Shaping a nanobody against a DUF559 domain-containing protein

A tryptophan, set in a loop between a leucine and a proline, is the most distinctive residue of the site considered here. The target was a DUF559 domain-containing protein from Alphaproteobacteria, and the binder was a nanobody. The structures and binding effects below, however plausible, were computed and not measured.

Target sequence: MRSGQTMAEAALWNLLRGRRLDGLKFRRQTPIGNYIADFVCLWPRLVIEADGGSHQNPEYDARRDAWFEAQGFKVLRFDNETCIHNPAFVRETIRKALR

Starting nanobody: QVQLQESGGGLVQAGGSLRLSCAASGSISSIDVMGWYRQAPGKQRELLASISNDGDTKYADSVKDRFTISRDNAKNTVYLQINSLKPEDTAVYYCNSLNLDDSGTLNIYWGQGTQVTVSS

Co-folded model of the target and the binder:
Amino acid sequence: MRSGQTMAEAALWNLLRGRRLDGLKFRRQTPIGNYIADFVCLWPRLVIEADGGSHQNPEYDARRDAWFEAQGFKVLRFDNETCIHNPAFVRETIRKALR
Amino acid sequence: QVQLQESGGGLVQAGGSLRLSCAASGSISSIDVMGWYRQAPGKQRELLASISNDGDTKYADSVKDRFTISRDNAKNTVYLQINSLKPEDTAVYYCNSLNLDDSGTLNIYWGQGTQVTVSS
Repeated sequence: MRSGQTMAEAALWNLLRGRRLDGLKFRRQTPIGNYIADFVCLWPRLVIEADGGSHQNPEYDARRDAWFEAQGFKVLRFDNETCIHNPAFVRETIRKALR
Repeated sequence: QVQLQESGGGLVQAGGSLRLSCAASGSISSIDVMGWYRQAPGKQRELLASISNDGDTKYADSVKDRFTISRDNAKNTVYLQINSLKPEDTAVYYCNSLNLDDSGTLNIYWGQGTQVTVSS
């Protein structure tokens, strides 16, 4: 059976692949520094993460986000339910972040 | 591995201009995006301009009218022309590159920075 995290990542990829969102080119599971980005766009610099509800380590998430921001990336994080069931919210949130 | 070397900074009077250069060396064939950032004391690093491998450019709104990024592929060098300088443009200016290597890893390289100081 697929996990909720795997389903969320698949739902995000369906929104992002093939330049479907405003012509942006995303790459999946990209190693960057000491981290692996779920989805990354190089131009503009944007990282998108499906967060499987593992807010159990908020200090790690804060360090990770700060590191990406220091490299010039905006970081967006969506929980699994939102990824799977509310793609319109995901699209609009990304568009607002890039304005 | 990519090495970035900035030059062209210095002291300039308000209203003046500088051309910053960023020479890239090493494994430069896979550089995807190059950009210019600045950091003033006590402030966060700020993206100013970027240029993609295809030559497309993007600018921060704060500098859009005054800064121009360009590329000389024969010299593996990216330039930032900075015009109509104001004292608030005083900062260390950094060159940066994003390089997607053959393994699919995104490598991020920074230059050492070049100081721009704008006097009133």

Numbering runs sequentially along each chain, not by an antibody scheme. In the starting model, the nanobody's CDR2 lay against that tryptophan, target Trp43, with CDR1 alongside. CDR3 stretched from target Leu42 and Arg45 in the same loop to the strand residues Arg27, Pro31 and Ile32 and the helix residue Gln71. The binder's framework added hydrogen bonds through Tyr37 and Trp110. Each trial mutated the running best, initially this design.

Trial 1 made Leu98Ile in CDR3, which according to the structural model decreased binding. Either side chain rested on target Leu42 and Arg45. Elsewhere, binder Leu106 gained target Thr30, but binder Asp32 and Val33 lost Leu42, and Asp56 lost Trp43. Branching closer to the backbone may have shifted how the loops were seated.

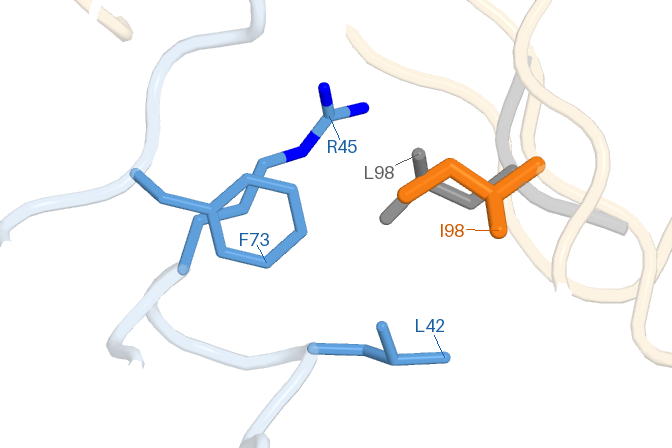
Leu98Ile, with the old side chain gray, the new one orange, and target Leu42, Arg45 and Phe73 blue. In every panel, a dashed line is a polar contact in that particular model; only those that persist from model to model count as bonds in the text.

Trial 2 made Asp56Phe in CDR2, and its predicted effect on binding was negative. Phenylalanine lay against target Trp43, as aspartate had. Pairing two aromatic rings can be favorable, but this one found no new partner, and the contacts do not explain the decline.

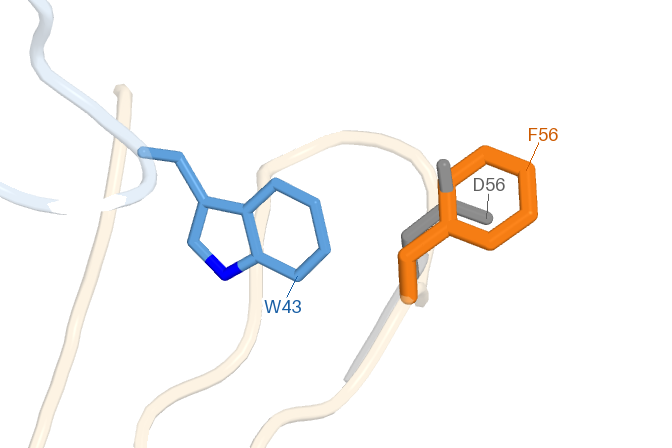
Asp56Phe beside target Trp43.

Trial 3 checked Lys58Arg/Leu98Phe/Gly104Glu in silico, and it looked like a large downgrade. Arg58 in CDR2 kept target Trp43 and Pro44, Phe98 additionally reached target Phe73, and Glu104 in CDR3 only grazed target Pro31. Meanwhile binder Asp32, Val33 and Tyr37 lost their hold on target Leu42, Trp43 and Gly72, respectively. The bulkier ring may have displaced its surroundings, though the mutations cannot be judged separately.

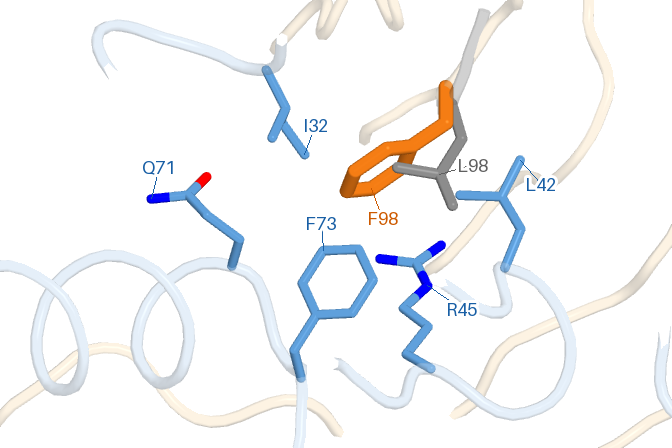
Leu98Phe among target Leu42, Arg45 and Phe73.

Trial 4 introduced Lys58Leu/Ser103Asp/Leu106Ala, which increased binding in the model. Leu58 offered target Trp43 and Pro44 an uncharged surface, plausibly a better match for their rings, while Asp103 in CDR3 had no lasting contact. Ala106, also in CDR3, preserved the backbone hydrogen bond with target Pro31 and the packing against Ile32 and Leu42. Binder Ile108 gained target Phe73, although Asp32 and Val33 left Leu42 and Tyr37 stopped packing against Arg45. The three mutations were carried forward together, with the credit undivided.

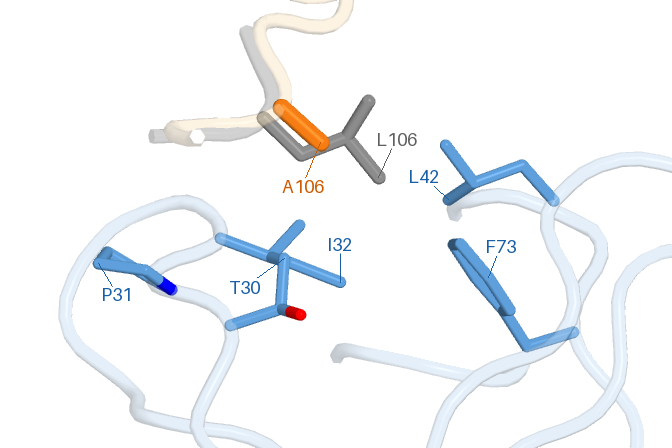
Leu106Ala near target Pro31, Ile32, Leu42 and Phe73.

Trial 5 made Leu58Val/Asn96Gln/Ala106Met, whose computed effect on binding was strongly negative. In the running best, Asn96 of CDR3 hydrogen-bonded to target Arg45, Leu58 covered Trp43 and Pro44, and Ala106 lay along the target strand. The variant could not be placed reliably, so its contacts are unknown. Lengthening the amide at 96 is one possible cause.

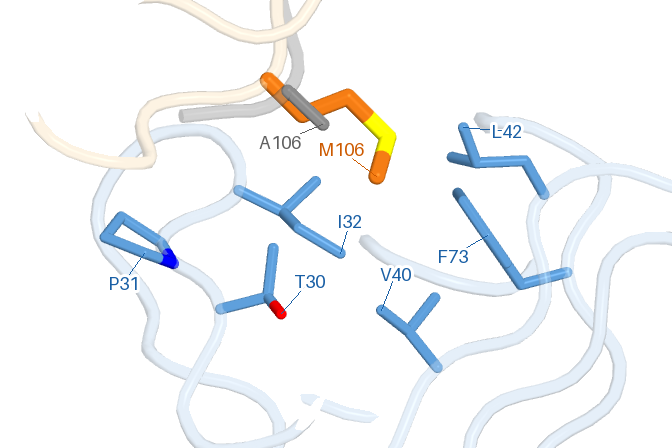
Ala106Met near target Pro31, Ile32, Val40 and Leu42.

Trial 6, Ser50Asn/Leu58Pro/Ile108Leu, looked much weaker when modelled. Ser50 in CDR2 had been hydrogen-bonded to target Trp43, whereas asparagine merely leaned on it. Pro58 kept Trp43 but lost target Pro44, and Leu108 kept target Gln71 but lost Phe73. Each position thus surrendered an interaction, and the losses probably added up.

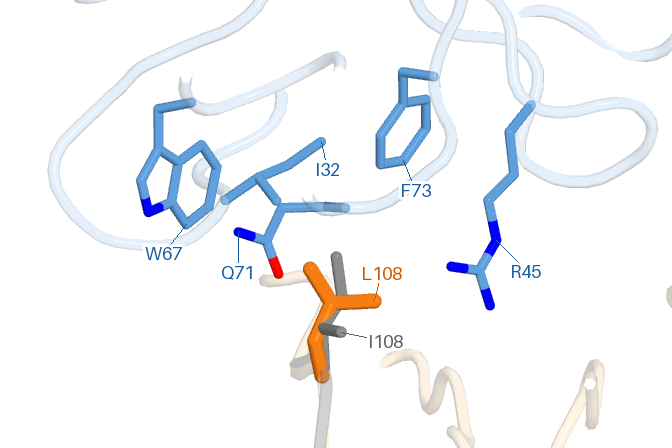
Ile108Leu with target Ile32, Trp67, Gln71 and Phe73.

Trial 7 made Asn96Leu, and according to the model it sharply decreased binding. No dependable arrangement of the complex emerged. Leucine is close to asparagine in size, but its side chain cannot accept a hydrogen bond from target Arg45. Since this mutation came alone, it suggests that the polar group at 96 mattered.

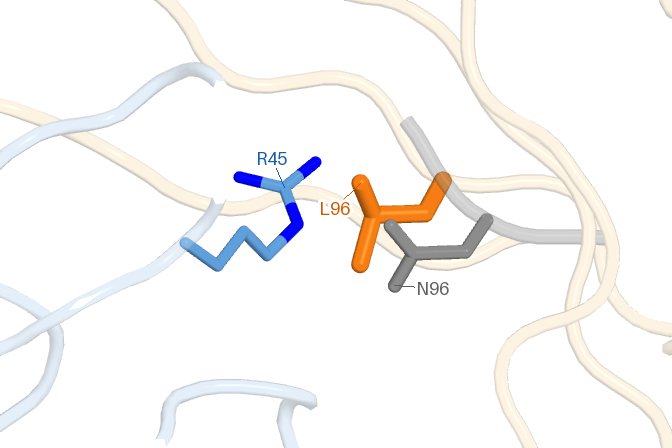
Asn96Leu beside target Arg45.

Trial 8 combined Ser50Ile/Leu98Met/Ile108Asp, with a strongly negative predicted effect. The binder's position became uncertain, leaving only the old contacts to reason from. Isoleucine lacks the hydroxyl that had bonded to target Trp43, methionine changes the shape presented to Leu42 and Arg45, and aspartate brings charge where Ile108 had met target Phe73. Any of these could have contributed.

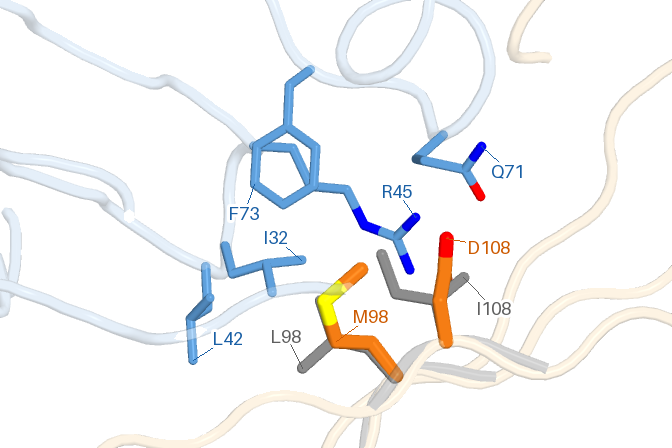
Leu98Met and Ile108Asp laid onto the earlier design's pose, with target Leu42, Arg45, Gln71 and Phe73.

Trial 9 tested Ser97Phe in CDR3, and in silico it looked like an upgrade. Both serine and phenylalanine only brushed target Arg45, and binder Tyr37 lost its hydrogen bond to that arginine, so the contacts do not account for the gain. The ring might have steadied the nanobody's own loop, but that is conjecture. Phe97 joined the running best.

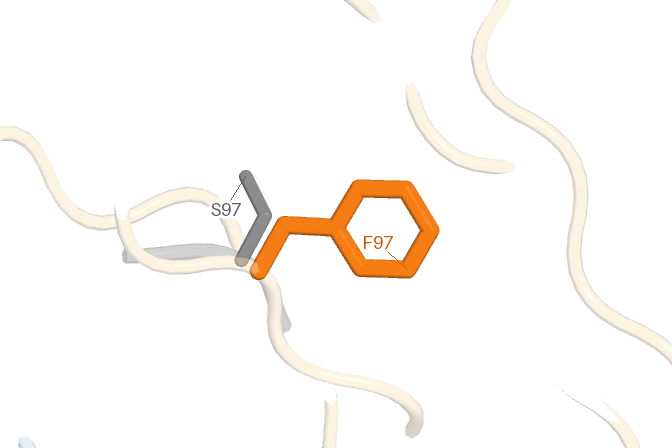
Ser97Phe, with no target residue near enough to be drawn.

Trial 10 made Leu58Ser, which the model predicted to decrease binding. Serine still touched target Trp43 but no longer reached Pro44, and a new contact between binder Ile108 and target Ile32 did not compensate. As with proline earlier, losing Pro44 accompanied a poorer result, suggesting that position 58 should span both target rings.

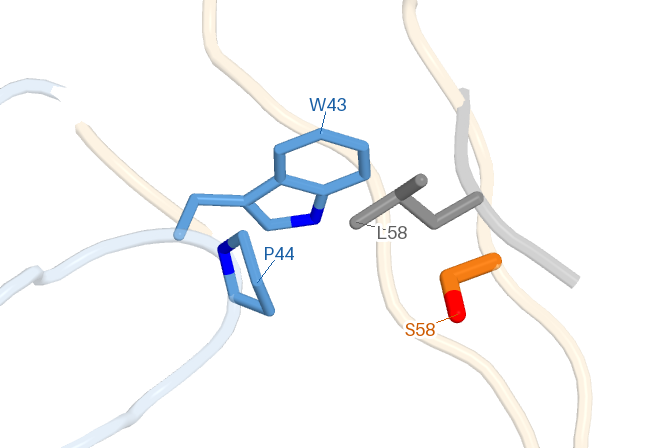
Leu58Ser beside target Trp43 and Pro44.

Trial 11 brought Ser50His/Leu100Lys/Ile108Met, and the computed effect was heavily negative. Leu100 in CDR3 had rested against target Arg27 and Leu42, so lysine there might have been repelled by the arginine. The other mutations replaced the small hydrogen-bonding partner of target Trp43 and the branched side chain against Gln71 and Phe73. With no trustworthy model of the complex, the cause remained open.

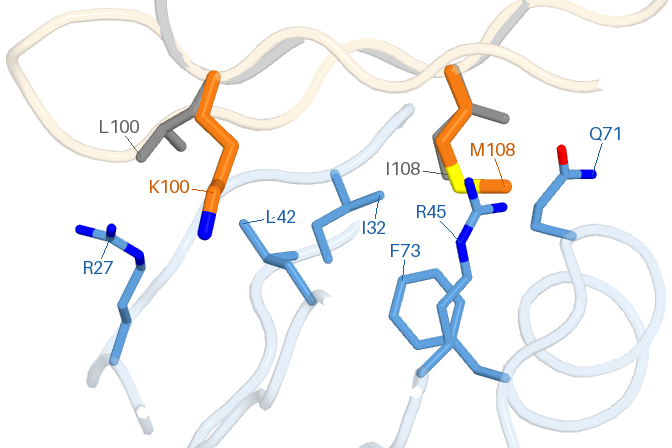
Ile108Met and Leu100Lys laid onto the earlier design's pose, with target Arg27, Leu42, Gln71 and Phe73.

Trial 12 examined Leu58Lys/Ala106Val/Ile108Asp computationally, and it appeared to be a major step down. The nanobody found no settled placement. Lysine returned a charge to the position facing target Trp43, valine added branching where the backbone had paired with target Pro31, and aspartate again replaced the nonpolar partner of target Phe73. Asp108 had now appeared in two poor variants, though never alone.

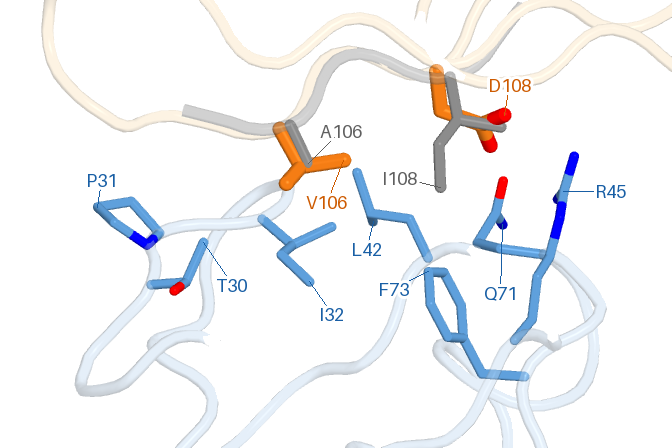
Ala106Val and Ile108Asp with target Pro31, Ile32, Gln71 and Phe73.

Trial 13 made Leu98Gln, which according to the model greatly reduced binding. Leucine had packed against target Leu42 and Arg45, while the glutamine variant gave no reliable bound structure. An arginine can invite a polar partner, but its side chain also has a hydrocarbon stem. Together with Leu42, that stem probably called for a nonpolar neighbor here.

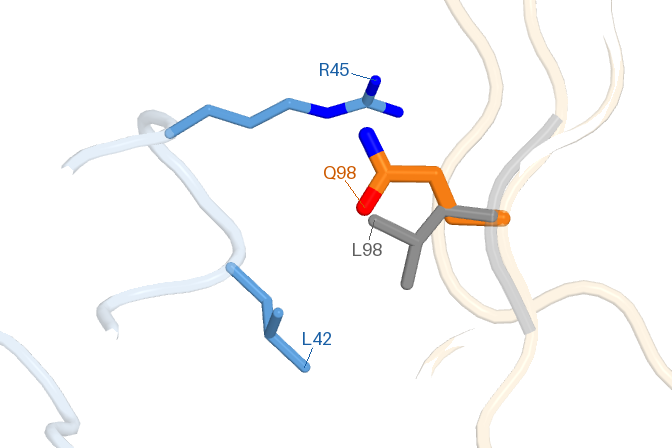
Leu98Gln laid onto the earlier design's pose, beside target Leu42 and Arg45.

Trial 14 made Ile108His, and its predicted effect on binding was strongly negative. Isoleucine had fitted against target Gln71 and Phe73, but with histidine the binding geometry was unresolved. A flat, polar ring was presumably a poor substitute for a branched hydrocarbon, even with an aromatic target residue nearby.

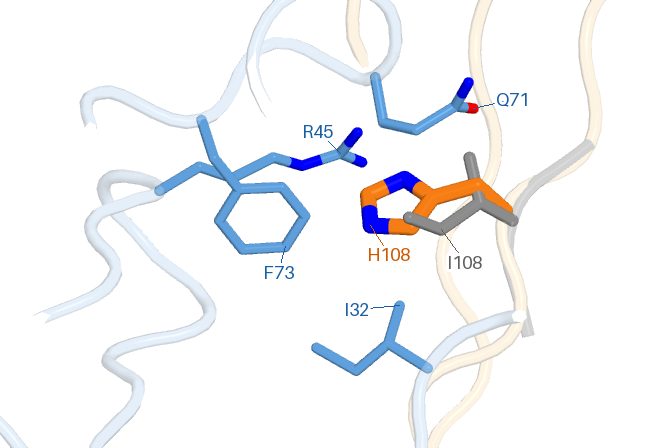
Ile108His laid onto the earlier design's pose, near target Ile32, Gln71 and Phe73.

Trial 15 checked Asp56Thr in silico, and it looked like a wash. Threonine lay against target Trp43 just as aspartate did, so the negative charge seemed dispensable. Taken with the earlier phenylalanine result, this suggests that a small polar residue was adequate here. The running best kept Asp56.

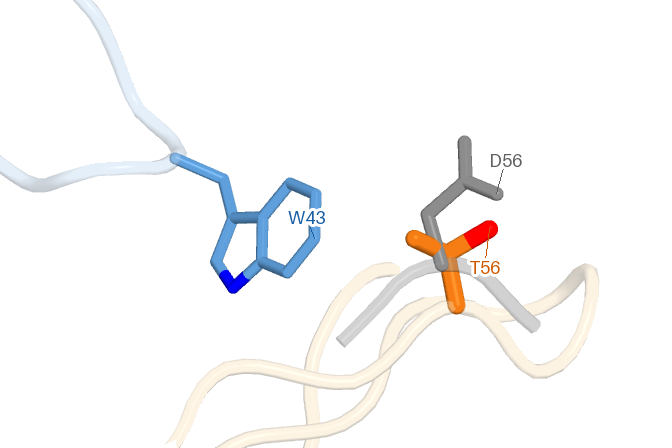
Asp56Thr beside target Trp43.

Trial 16 made Ser52Arg in CDR2, and the structural model indicated increased binding. Both residues contacted target Trp43, and no new partner appeared. Arginine's long chain and flat, positively charged tip can lie favorably over a tryptophan ring, so a better version of the same contact is a reasonable inference. Arg52 was carried forward.

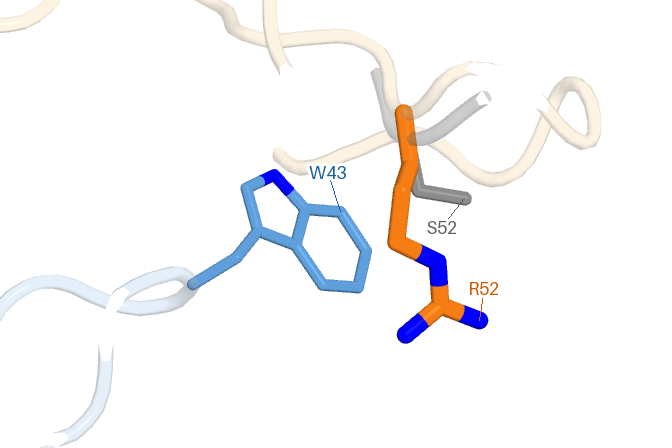
Ser52Arg beside target Trp43.

Trial 17 made Leu98Arg/Leu100Ser/Ala106Lys, with a severely negative computed effect. All three original residues had touched target Leu42, and the variant could not be positioned with confidence. Surrounding that leucine with polar and charged groups probably spoiled the nonpolar packing, and Arg98 may also have been repelled by target Arg45. The individual costs are unknown.

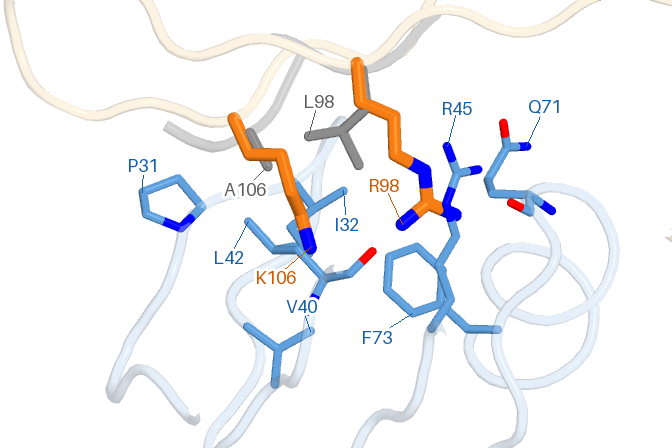
Ala106Lys and Leu98Arg laid onto the earlier design's pose, with target Pro31, Ile32, Leu42 and Arg45.

The overall best was the design from trial 16, carrying Ser52Arg/Lys58Leu/Ser97Phe/Ser103Asp/Leu106Ala. It was predicted to bind far better than the starting nanobody, and its interface was modelled with confidence.

Final nanobody: QVQLQESGGGLVQAGGSLRLSCAASGSISSIDVMGWYRQAPGKQRELLASIRNDGDTLYADSVKDRFTISRDNAKNTVYLQINSLKPEDTAVYYCNFLNLDDDGTANIYWGQGTQVTVSS

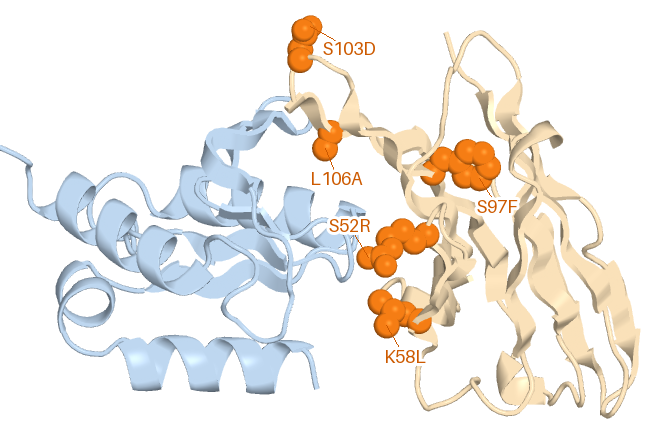
The whole final complex, with the target pale blue, the binder pale orange, and side chains that differ from the start as orange spheres.

For this target, the predictions favor a binder that surrounds Trp43. In the final model, binder Val33, Arg52, Asp56 and Leu58 lay against it, while Ser50 supplied a hydrogen bond. Arginine is preferred to serine at 52, and a small polar residue suffices at 56. Position 58 appears best served by a nonpolar side chain that also reaches target Pro44.

In CDR3, the predictions favor Asn96 as a hydrogen-bond partner for target Arg45, Leu98 against target Leu42 and Arg45, and Ile108 against target Gln71 and Phe73. Single mutations support each of these, as well as Phe97, whose benefit remained unexplained. Leu100 against target Arg27 and Leu42, and a small Ala106 pairing its backbone with target Pro31, are supported only by combined mutations, as is Ser50. The framework contributed untested hydrogen bonds, from Trp110 to target Gln71 and from the nanobody's own Arg45 to the backbone of target Ala70.

The predictions argue against polar or charged replacements at binder positions 98 and 108, leucine at 96, phenylalanine at 56, and a side chain at 58 too short to cover both target rings. They also counsel care with apparently conservative swaps, since even isoleucine in place of Leu98 lowered predicted binding.